Substitutions in an antibody against a YwbE family protein

The target was a YwbE family protein, possibly just one domain of it, and the binder was an antibody Fv with a heavy and a light chain.

The target sequence: MMSQGHLRKAITPGAEVAIVLKQDQRTGKLTRGIVKDILTKSPQHPHGIKVRLQDGQVGRVKSILASPATVPAPARPASSPVATPASQEPANPGQAE

The starting antibody: VH: EVQLVESGGGLVQPGGSLRLSCAASEFTFSDYFMSWVRQAPGKGLEWVSVISDEGLIAYADSVKGRFTISRDNSKNTLYLQMNSLRAEDTGVYYCARNEGEVLDYWGQGTLVTVSS VL: DIQMTQSPSSLSASVGDRVTITCQASQDVIDDLNWYQQKPGKAPKLLIFDVTKLYTGVPSRFSASGSGTDFTFTISSLQPEDIATYYCHQSLEEPQTFGQGTRLEIK

Folding the sequences together gives this model.
Amino acid sequence: MMSQGHLRKAITPGAEVAIVLKQDQRTGKLTRGIVKDILTKSPQHPHGIKVRLQDGQVGRVKSILASPATVPAPARPASSPVATPASQEPANPGQAE
Amino acid sequence: EVQLVESGGGLVQPGGSLRLSCAASEFTFSDYFMSWVRQAPGKGLEWVSVISDEGLIAYADSVKGRFTISRDNSKNTLYLQMNSLRAEDTGVYYCARNEGEVLDYWGQGTLVTVSS
Amino acid sequence: DIQMTQSPSSLSASVGDRVTITCQASQDVIDDLNWYQQKPGKAPKLLIFDVTKLYTGVPSRFSASGSGTDFTFTISSLQPEDIATYYCHQSLEEPQTFGQGTRLEIK
Repeated sequence: MMSQGHLRKAITPGAEVAIVLKQDQRTGKLTRGIVKDILTKSPQHPHGIKVRLQDGQVGRVKSILASPATVPAPARPASSPVATPASQEPANPGQAE
Repeated sequence: EVQLVESGGGLVQPGGSLRLSCAASEFTFSDYFMSWVRQAPGKGLEWVSVISDEGLIAYADSVKGRFTISRDNSKNTLYLQMNSLRAEDTGVYYCARNEGEVLDYWGQGTLVTVSS
Repeated sequence: DIQMTQSPSSLSASVGDRVTITCQASQDVIDDLNWYQQKPGKAPKLLIFDVTKLYTGVPSRFSASGSGTDFTFTISSLQPEDIATYYCHQSLEEPQTFGQGTRLEIK
């Protein structure tokens, strides 16, 4: 178990974390989710770095359950053989969801 | 009712040292974060330091390297060791309990005066 | 560091008046904005936490609102015992910071 939720540099978007929601600070109840945004800008906070999860919930990180692997991402703009420098491919990802 | 009683304040010359104590009672001290907040005469509140229930610590930049917060859970006591004191450290020092991130109970404060 | 700027620095009002104090943060503080009252010669007391929530035992004439960087504290009908200095406080980031305070007096 990684208990470095108080250090900003230990937390990355996409990590799975256990957070304490503000309403749960008295009980310490944990909520699990995937980090979307890191809201505390200071390098550390003894109550934990505040994050927003992908489901919209906000709280202080207590522990880090899994970090996303750092792998070479498929090159977003490059990937396309002929497809062009403007990775803004018209037909694509920004449309359907 | 939660009680916090500060002691150890006094008059000290610049460059000197003081150790403040805060005796806590009527709650499970070891479960709570504890903070020091100070107030210069006629001025506003200034956050000084916090210590977590597990010993994580943060300081205001103005005191970092000179002040040390600590706690002794067996004695229900919070401490602030103040070294290399300066005139601008003069003020009333409050011990406070953190309920989550807020300071829900405060002591009455102890006066520290740094003067030649 | 997040600066907290209160307005006004002081004010006088009559019993029964509606009193409004504002607090501006230099950065978004999310919901980590709190209000404390300090009566003359006394330690501060928590009044409002998490922007709008009244602490236990705080009279309902006290309220607060706001979001992002702009926050407002209100006393709906001023009472004599409300003579105090009021402080906003952010706890999002270390170092935690208070506003400079607003001294409230009765005319």

The site was rich in positive charge. Lys22, Gln25 and Arg26 lay in helices, and Lys50, Arg60 and Lys62 on strands. Loops supplied His6, Leu39 to Ser42, and Gln44 to His47. Numbering runs sequentially along each chain, with no antibody scheme; binder residues are labelled heavy or light, and all others belong to the target.

Nothing was measured in a laboratory: every structure and every outcome was computed. Each variant was compared with the parent sequence, meaning the best design up to that point.

We begin in CDR-H3 with heavy E99R, where the original glutamate formed a salt bridge with Arg26. On this prediction, the substitution made binding about the same. The new arginine lay against Arg26 despite their like charges, and the backbone of heavy Gly100 gained a hydrogen bond to His47. Those contacts may have offset the lost bridge, or the bridge may have been worth little. The parent sequence stayed.

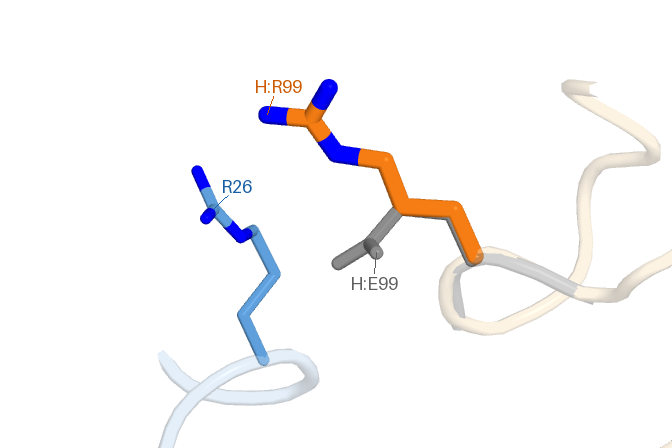
Heavy E99R beside Arg26, with the old side chain in gray, the new one in orange and target residues in blue, as in all the close-ups. Throughout, dashed lines are the polar contacts of just the one model drawn; the discussion ignores those that don't recur across predictions.

Light E93R made the same exchange in CDR-L3. Light Glu93 rested against Lys41 and hydrogen-bonded to its backbone. Now, when it came to this substitution, predicted binding got far worse. No reliable pose emerged, so the arginine's contacts could not be read. A long, positive side chain beside Lys41 was plausibly both repelled and hard to accommodate. The variant was dropped.

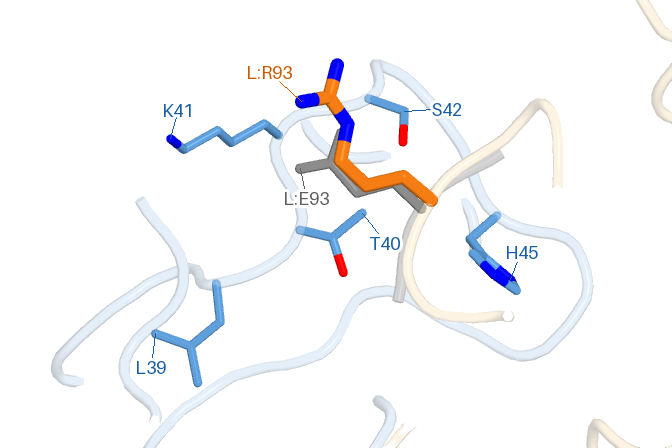
Light E93R with Leu39, Thr40, Lys41, Ser42 and His45.

Heavy L56A shortened a CDR-H2 leucine that packed against His6 and Pro46. Given this substitution, the antibody was expected to bind the target worse. Alanine still touched Pro46 but no longer reached His6, and the pose moved. Heavy Gly100 gained a backbone hydrogen bond to His47, yet the lost nonpolar packing apparently mattered more. Leucine was retained.

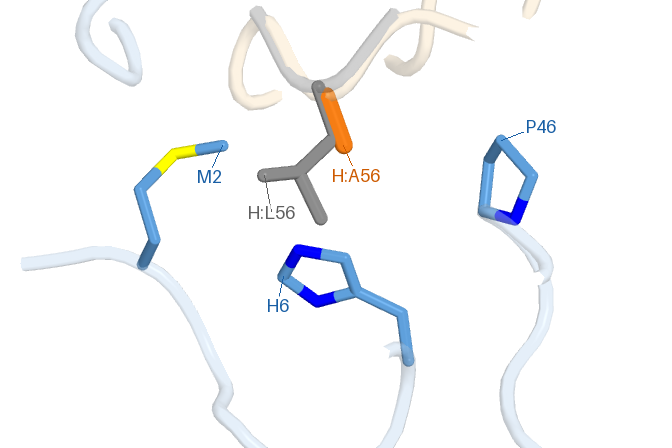
Heavy L56A with Met2, His6 and Pro46, the old binder laid onto the new pose.

Light S91E placed an acid in CDR-L3, where serine took part in backbone hydrogen bonds with His45 and Arg60. Under this substitution, modelled binding was essentially unaffected. Glutamate preserved those bonds and added a salt bridge to Lys22. That lysine already paired with light Asp31, Asp32 and Asp50, so another acid perhaps had little to offer. The substitution was not kept.

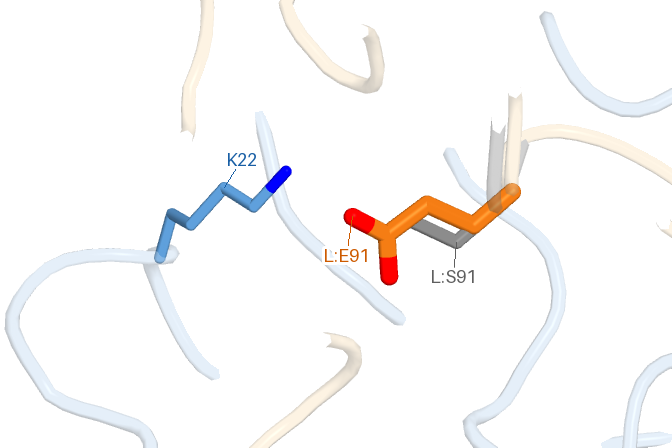
Light S91E with Lys22.

Heavy G100T added a side chain in CDR-H3, where glycine only grazed Gln25 and His47. With this substitution in place, the complex was predicted to be more stable. Threonine packed against Gln25 and made a backbone hydrogen bond to His47. Elsewhere, light Leu92 gained a backbone hydrogen bond to Thr40, while heavy Glu54 lost its salt bridge to Lys62. The added packing may have helped, though with several contacts moving the cause was uncertain. This variant became the parent sequence.

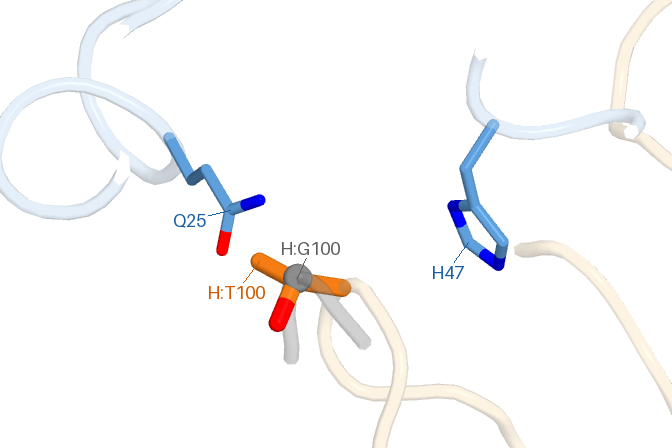
Heavy G100T with Gln25 and His47.

Light S91T added a methyl group to the serine whose backbone bonded with His45 and Arg60. So, this variant versus the parent sequence: the variant was computed to bind tighter. The backbone bonds were unchanged, heavy Thr100 now also touched Arg26, and light Asp31 lost its bridge to Lys22. The contacts offered no clear explanation, although a side chain branched close to the backbone might have steadied the loop. The threonine was carried forward alongside heavy Thr100.

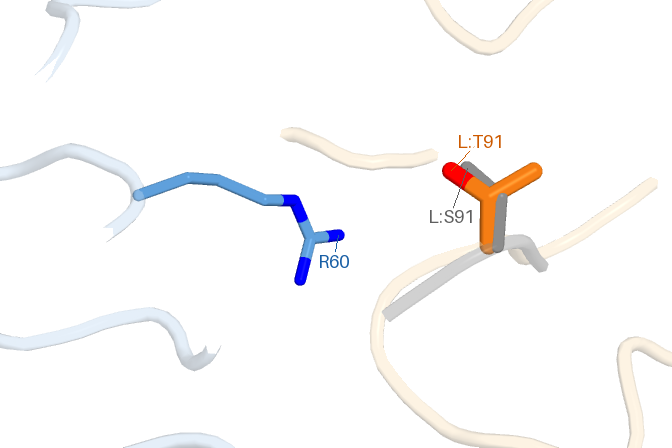
Light S91T with Arg60.

Light D50E lengthened a CDR-L2 aspartate that lay against Lys22 and formed a salt bridge with it. On this prediction, the longer acid made no real difference to binding. Glutamate kept the packing but lost the bridge, while heavy Glu101 formed one with Lys22. The lysine seemed simply to have traded partners, and aspartate stayed.

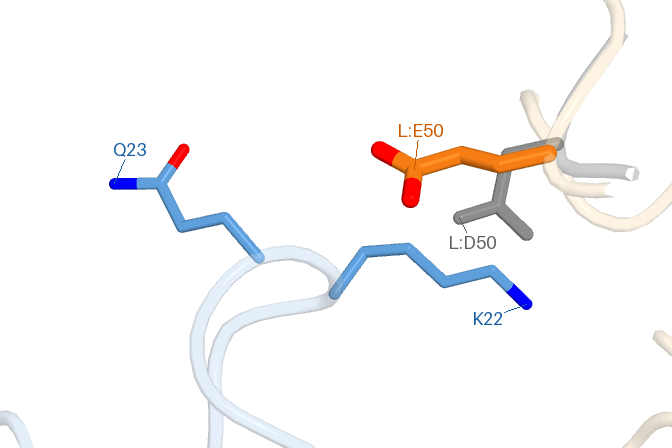
Light D50E with Lys22 and Gln23.

Light E94M removed a charge from CDR-L3. The glutamate packed against His45 and Pro46, hydrogen-bonded to His45, and made a backbone hydrogen bond with Ser42. When it came to methionine here, predicted binding got better. The hydrogen bond to His45 disappeared, but the packing and the Ser42 bond survived. In a shifted pose, light Glu93 gained hydrogen bonds to Ser42 and its backbone, and light Leu92 let go of Thr40. A nonpolar side chain probably suited the histidine and proline rings better, since covering a charge means stripping away its water. This variant became the parent sequence.

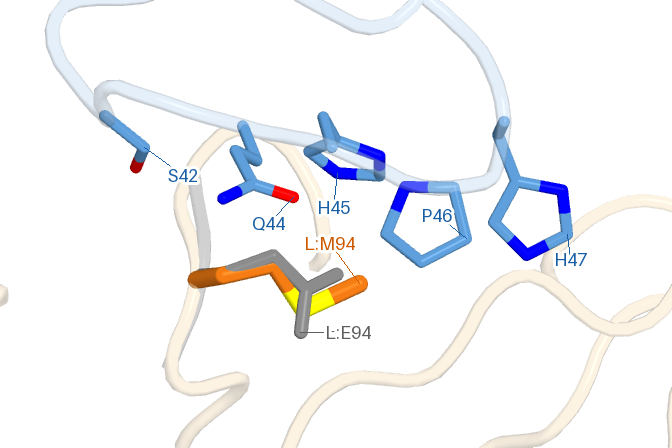
Light E94M with Ser42, Gln44, His45, Pro46 and His47.

Light D32R reversed a charge in CDR-L1, where aspartate formed salt bridges with Lys22, Lys50 and Arg60. Given this substitution, the antibody was expected to bind far worse. The complex could no longer be modelled with confidence. Arginine presumably brought bulk and repulsion into the middle of a positive cluster, and the variant was discarded.

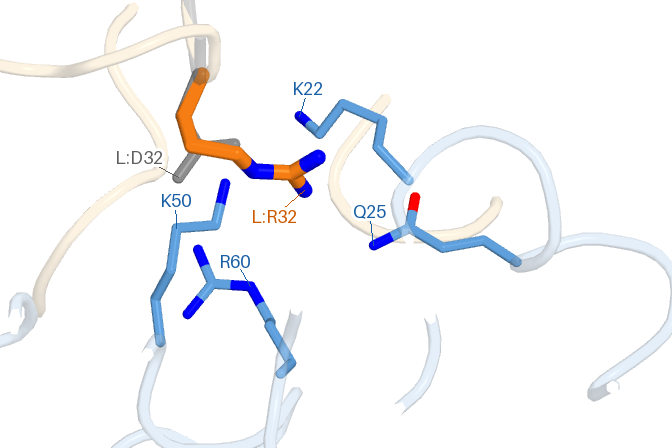
Light D32R with Lys22, Gln25, Lys50 and Arg60, the variant laid onto the earlier design's pose.

Light D32G removed that same side chain, the partner of Lys22, Lys50 and Arg60, altogether. Under this substitution, modelled binding was worse. Glycine scarcely reached Lys50, and the pose moved. Heavy Glu101 picked up a salt bridge to Lys22 and light Leu92 regained its backbone bond to Thr40, but these apparently could not replace an acid at the centre of the cluster. Aspartate stayed.

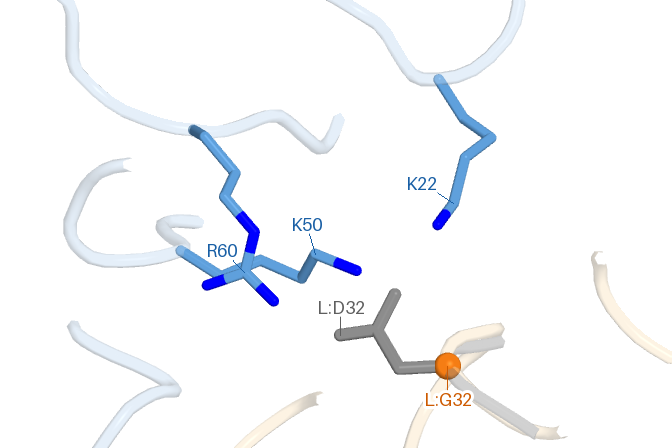
Light D32G with Lys22, Lys50 and Arg60.

Heavy E54D shortened a CDR-H2 glutamate that by then only brushed Lys62. With this substitution in place, the complex was predicted to be about as stable as before. The pose shifted, and aspartate made no lasting contact with the target. There had probably been little to lose at this position, and the parent sequence was unchanged.

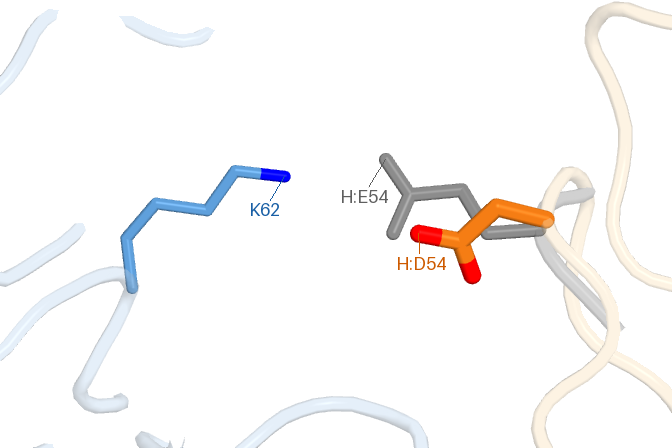
Heavy E54D with Lys62.

Light D32N swapped the aspartate bridging Lys22, Lys50 and Arg60 for a neutral amide of similar size. So, this variant versus the parent sequence: the variant was computed to bind more weakly. In a shifted pose, asparagine reached the same partners, but through ordinary hydrogen bonds. With shape and partners largely preserved, the negative charge itself seemed to be what mattered. The variant was set aside.

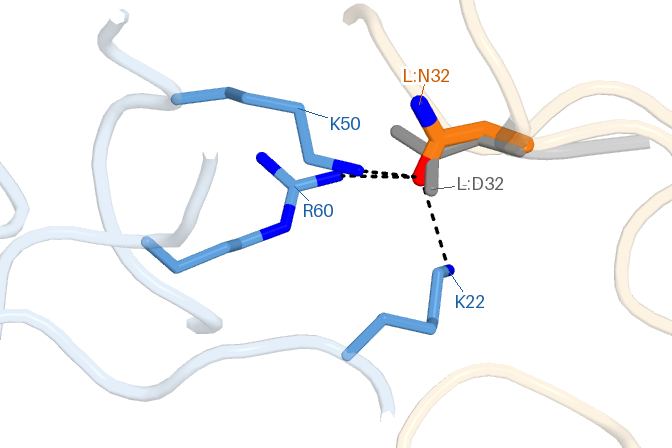
Light D32N with Lys22, Lys50 and Arg60.

Light E93D kept a charge but reduced its reach. The glutamate now packed against Thr40 and Lys41, and hydrogen-bonded to Ser42 and to the backbones of Lys41 and Ser42. On this prediction, the substitution left binding much as it was. Aspartate kept the bond to the Lys41 backbone and lay against Lys41 and Ser42, giving up the Ser42 hydrogen bonds. The pose shifted, and light Leu92 regained its backbone bond to Thr40. Either acid appeared to suit this loop, and glutamate stayed.

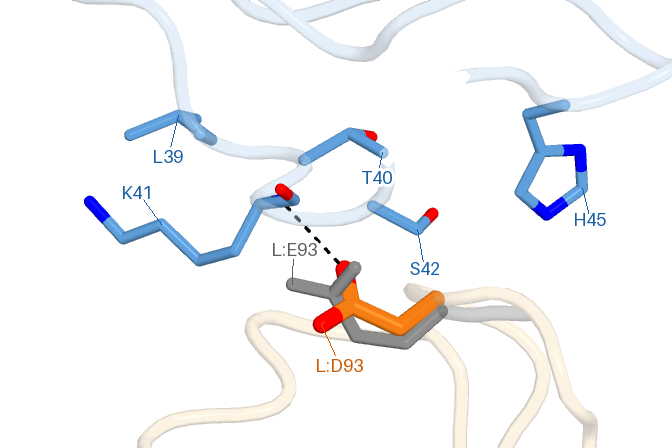
Light E93D with Leu39, Thr40, Lys41, Ser42 and His45.

Light M94V put a smaller, branched residue in place of the methionine, which packed against His45 and Pro46 and made a backbone bond with Ser42. When it came to valine, predicted binding stayed about where it was. Valine held on to Ser42 and His45, and as the pose adjusted, heavy Val50 took over its contact with Pro46. This suggested that nonpolar character mattered more than exact shape. Methionine was retained.

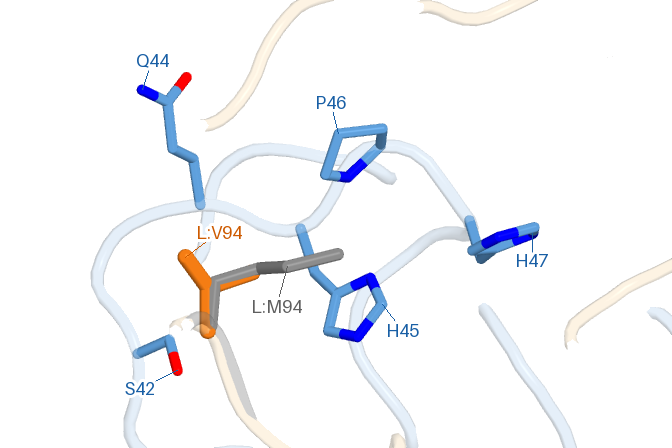
Light M94V with Ser42, Gln44, His45, Pro46 and His47.

Heavy L56I moved the branch point of the leucine lying against His6 and Pro46. Given this substitution, the antibody was expected to bind much as before. Isoleucine kept both partners despite a shift in pose. Taken with the alanine variant, this implied that the position needed enough nonpolar bulk to reach His6. Leucine stayed.

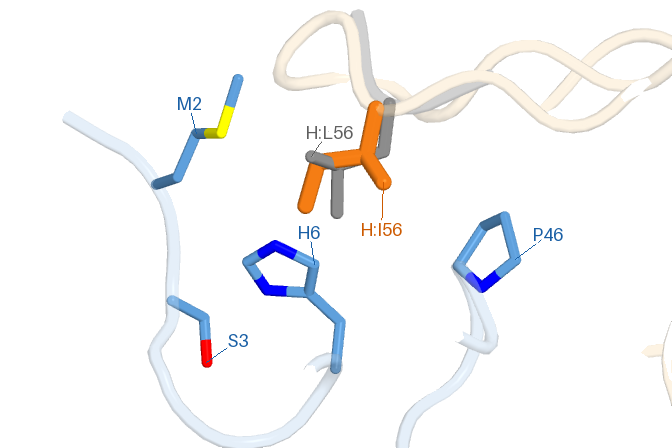
Heavy L56I with Met2, Ser3, His6 and Pro46.

Light T91I removed the hydroxyl from the threonine whose backbone bonded with His45 and Arg60, and enlarged the side chain. Under this substitution, modelled binding was about the same. Those bonds persisted in a shifted pose, heavy Glu101 packed against Gln25, and light Leu92 bonded to Thr40. The hydroxyl therefore looked dispensable, and the result fitted the idea that branching, which both residues share, was useful. Threonine was kept.

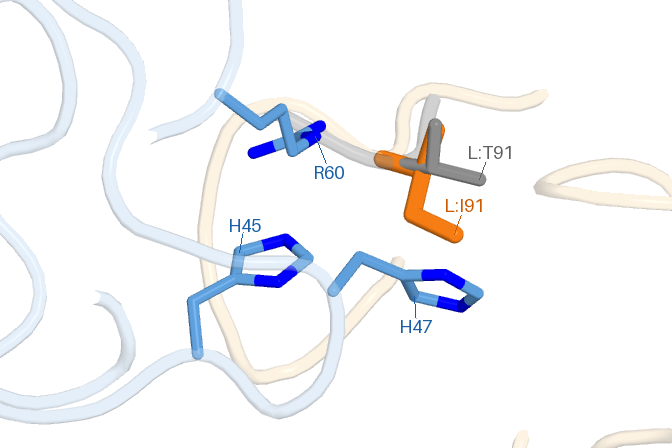
Light T91I with His45, His47 and Arg60.

Heavy T100G restored the original glycine, removing a side chain that packed against Gln25 and Arg26. With this substitution in place, the complex was predicted to be about as stable as before. Glycine again only grazed Gln25 and His47, but the pose shifted, heavy Glu54 recovered its bridge to Lys62, and heavy Glu101 packed against Gln25. Threonine's earlier advantage was thus not evident once the light chain had changed, perhaps because other contacts compensated. The parent sequence stayed.

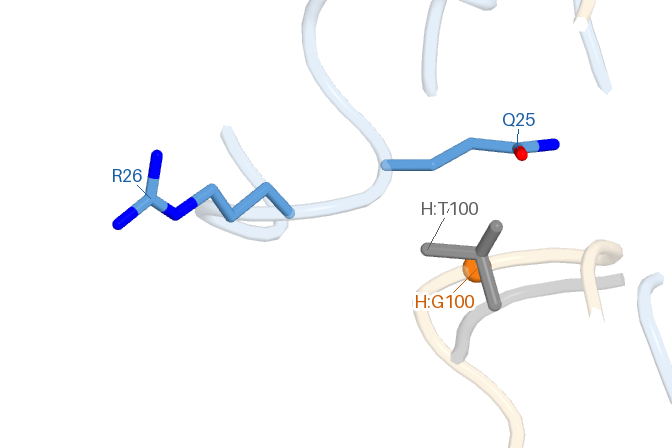
Heavy T100G with Gln25 and Arg26.

The best design overall carried heavy G100T, light S91T and light E94M. It was predicted to bind far better than the starting antibody, with a confidently modelled interface.

Its sequence: VH: EVQLVESGGGLVQPGGSLRLSCAASEFTFSDYFMSWVRQAPGKGLEWVSVISDEGLIAYADSVKGRFTISRDNSKNTLYLQMNSLRAEDTGVYYCARNETEVLDYWGQGTLVTVSS VL: DIQMTQSPSSLSASVGDRVTITCQASQDVIDDLNWYQQKPGKAPKLLIFDVTKLYTGVPSRFSASGSGTDFTFTISSLQPEDIATYYCHQTLEMPQTFGQGTRLEIK

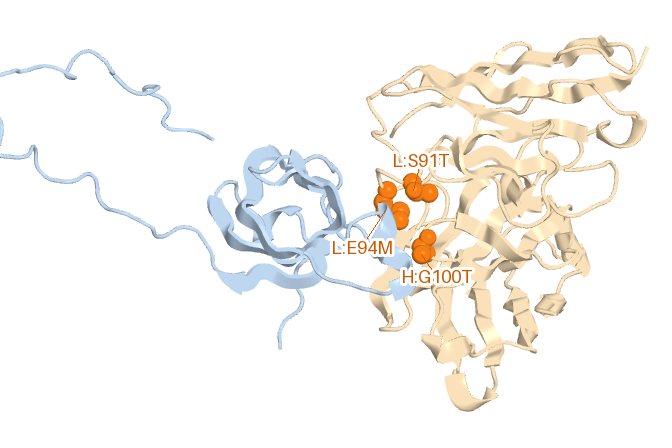
The whole final complex, with the target in pale blue, the binder in pale orange and the side chains that differ from the start as orange spheres.

So what did this target want? The predictions favored, above all, a negative charge at light position 32, facing Lys22, Lys50 and Arg60, and either glutamate or aspartate at light 93, beside Lys41. Around His45 and Pro46 they favored nonpolar packing: methionine or valine at light 94, and leucine or isoleucine at heavy 56, reaching across to His6. At light 91, whose backbone bonded with His45 and Arg60, they favored threonine or isoleucine. Threonine at heavy 100 helped in one setting but appeared optional later.

Heavy Phe33 against Pro46 and His47, and heavy Glu101 against Gln25 and Arg60, also belonged to the interface but were never varied. Heavy 54, heavy 99 and light 50 tolerated the substitutions tried, and an extra acid near Lys22 brought no predicted gain. What the predictions argued against was trimming heavy 56 to alanine, neutralizing light 32 and, most strongly, placing arginine at light 32 or 93.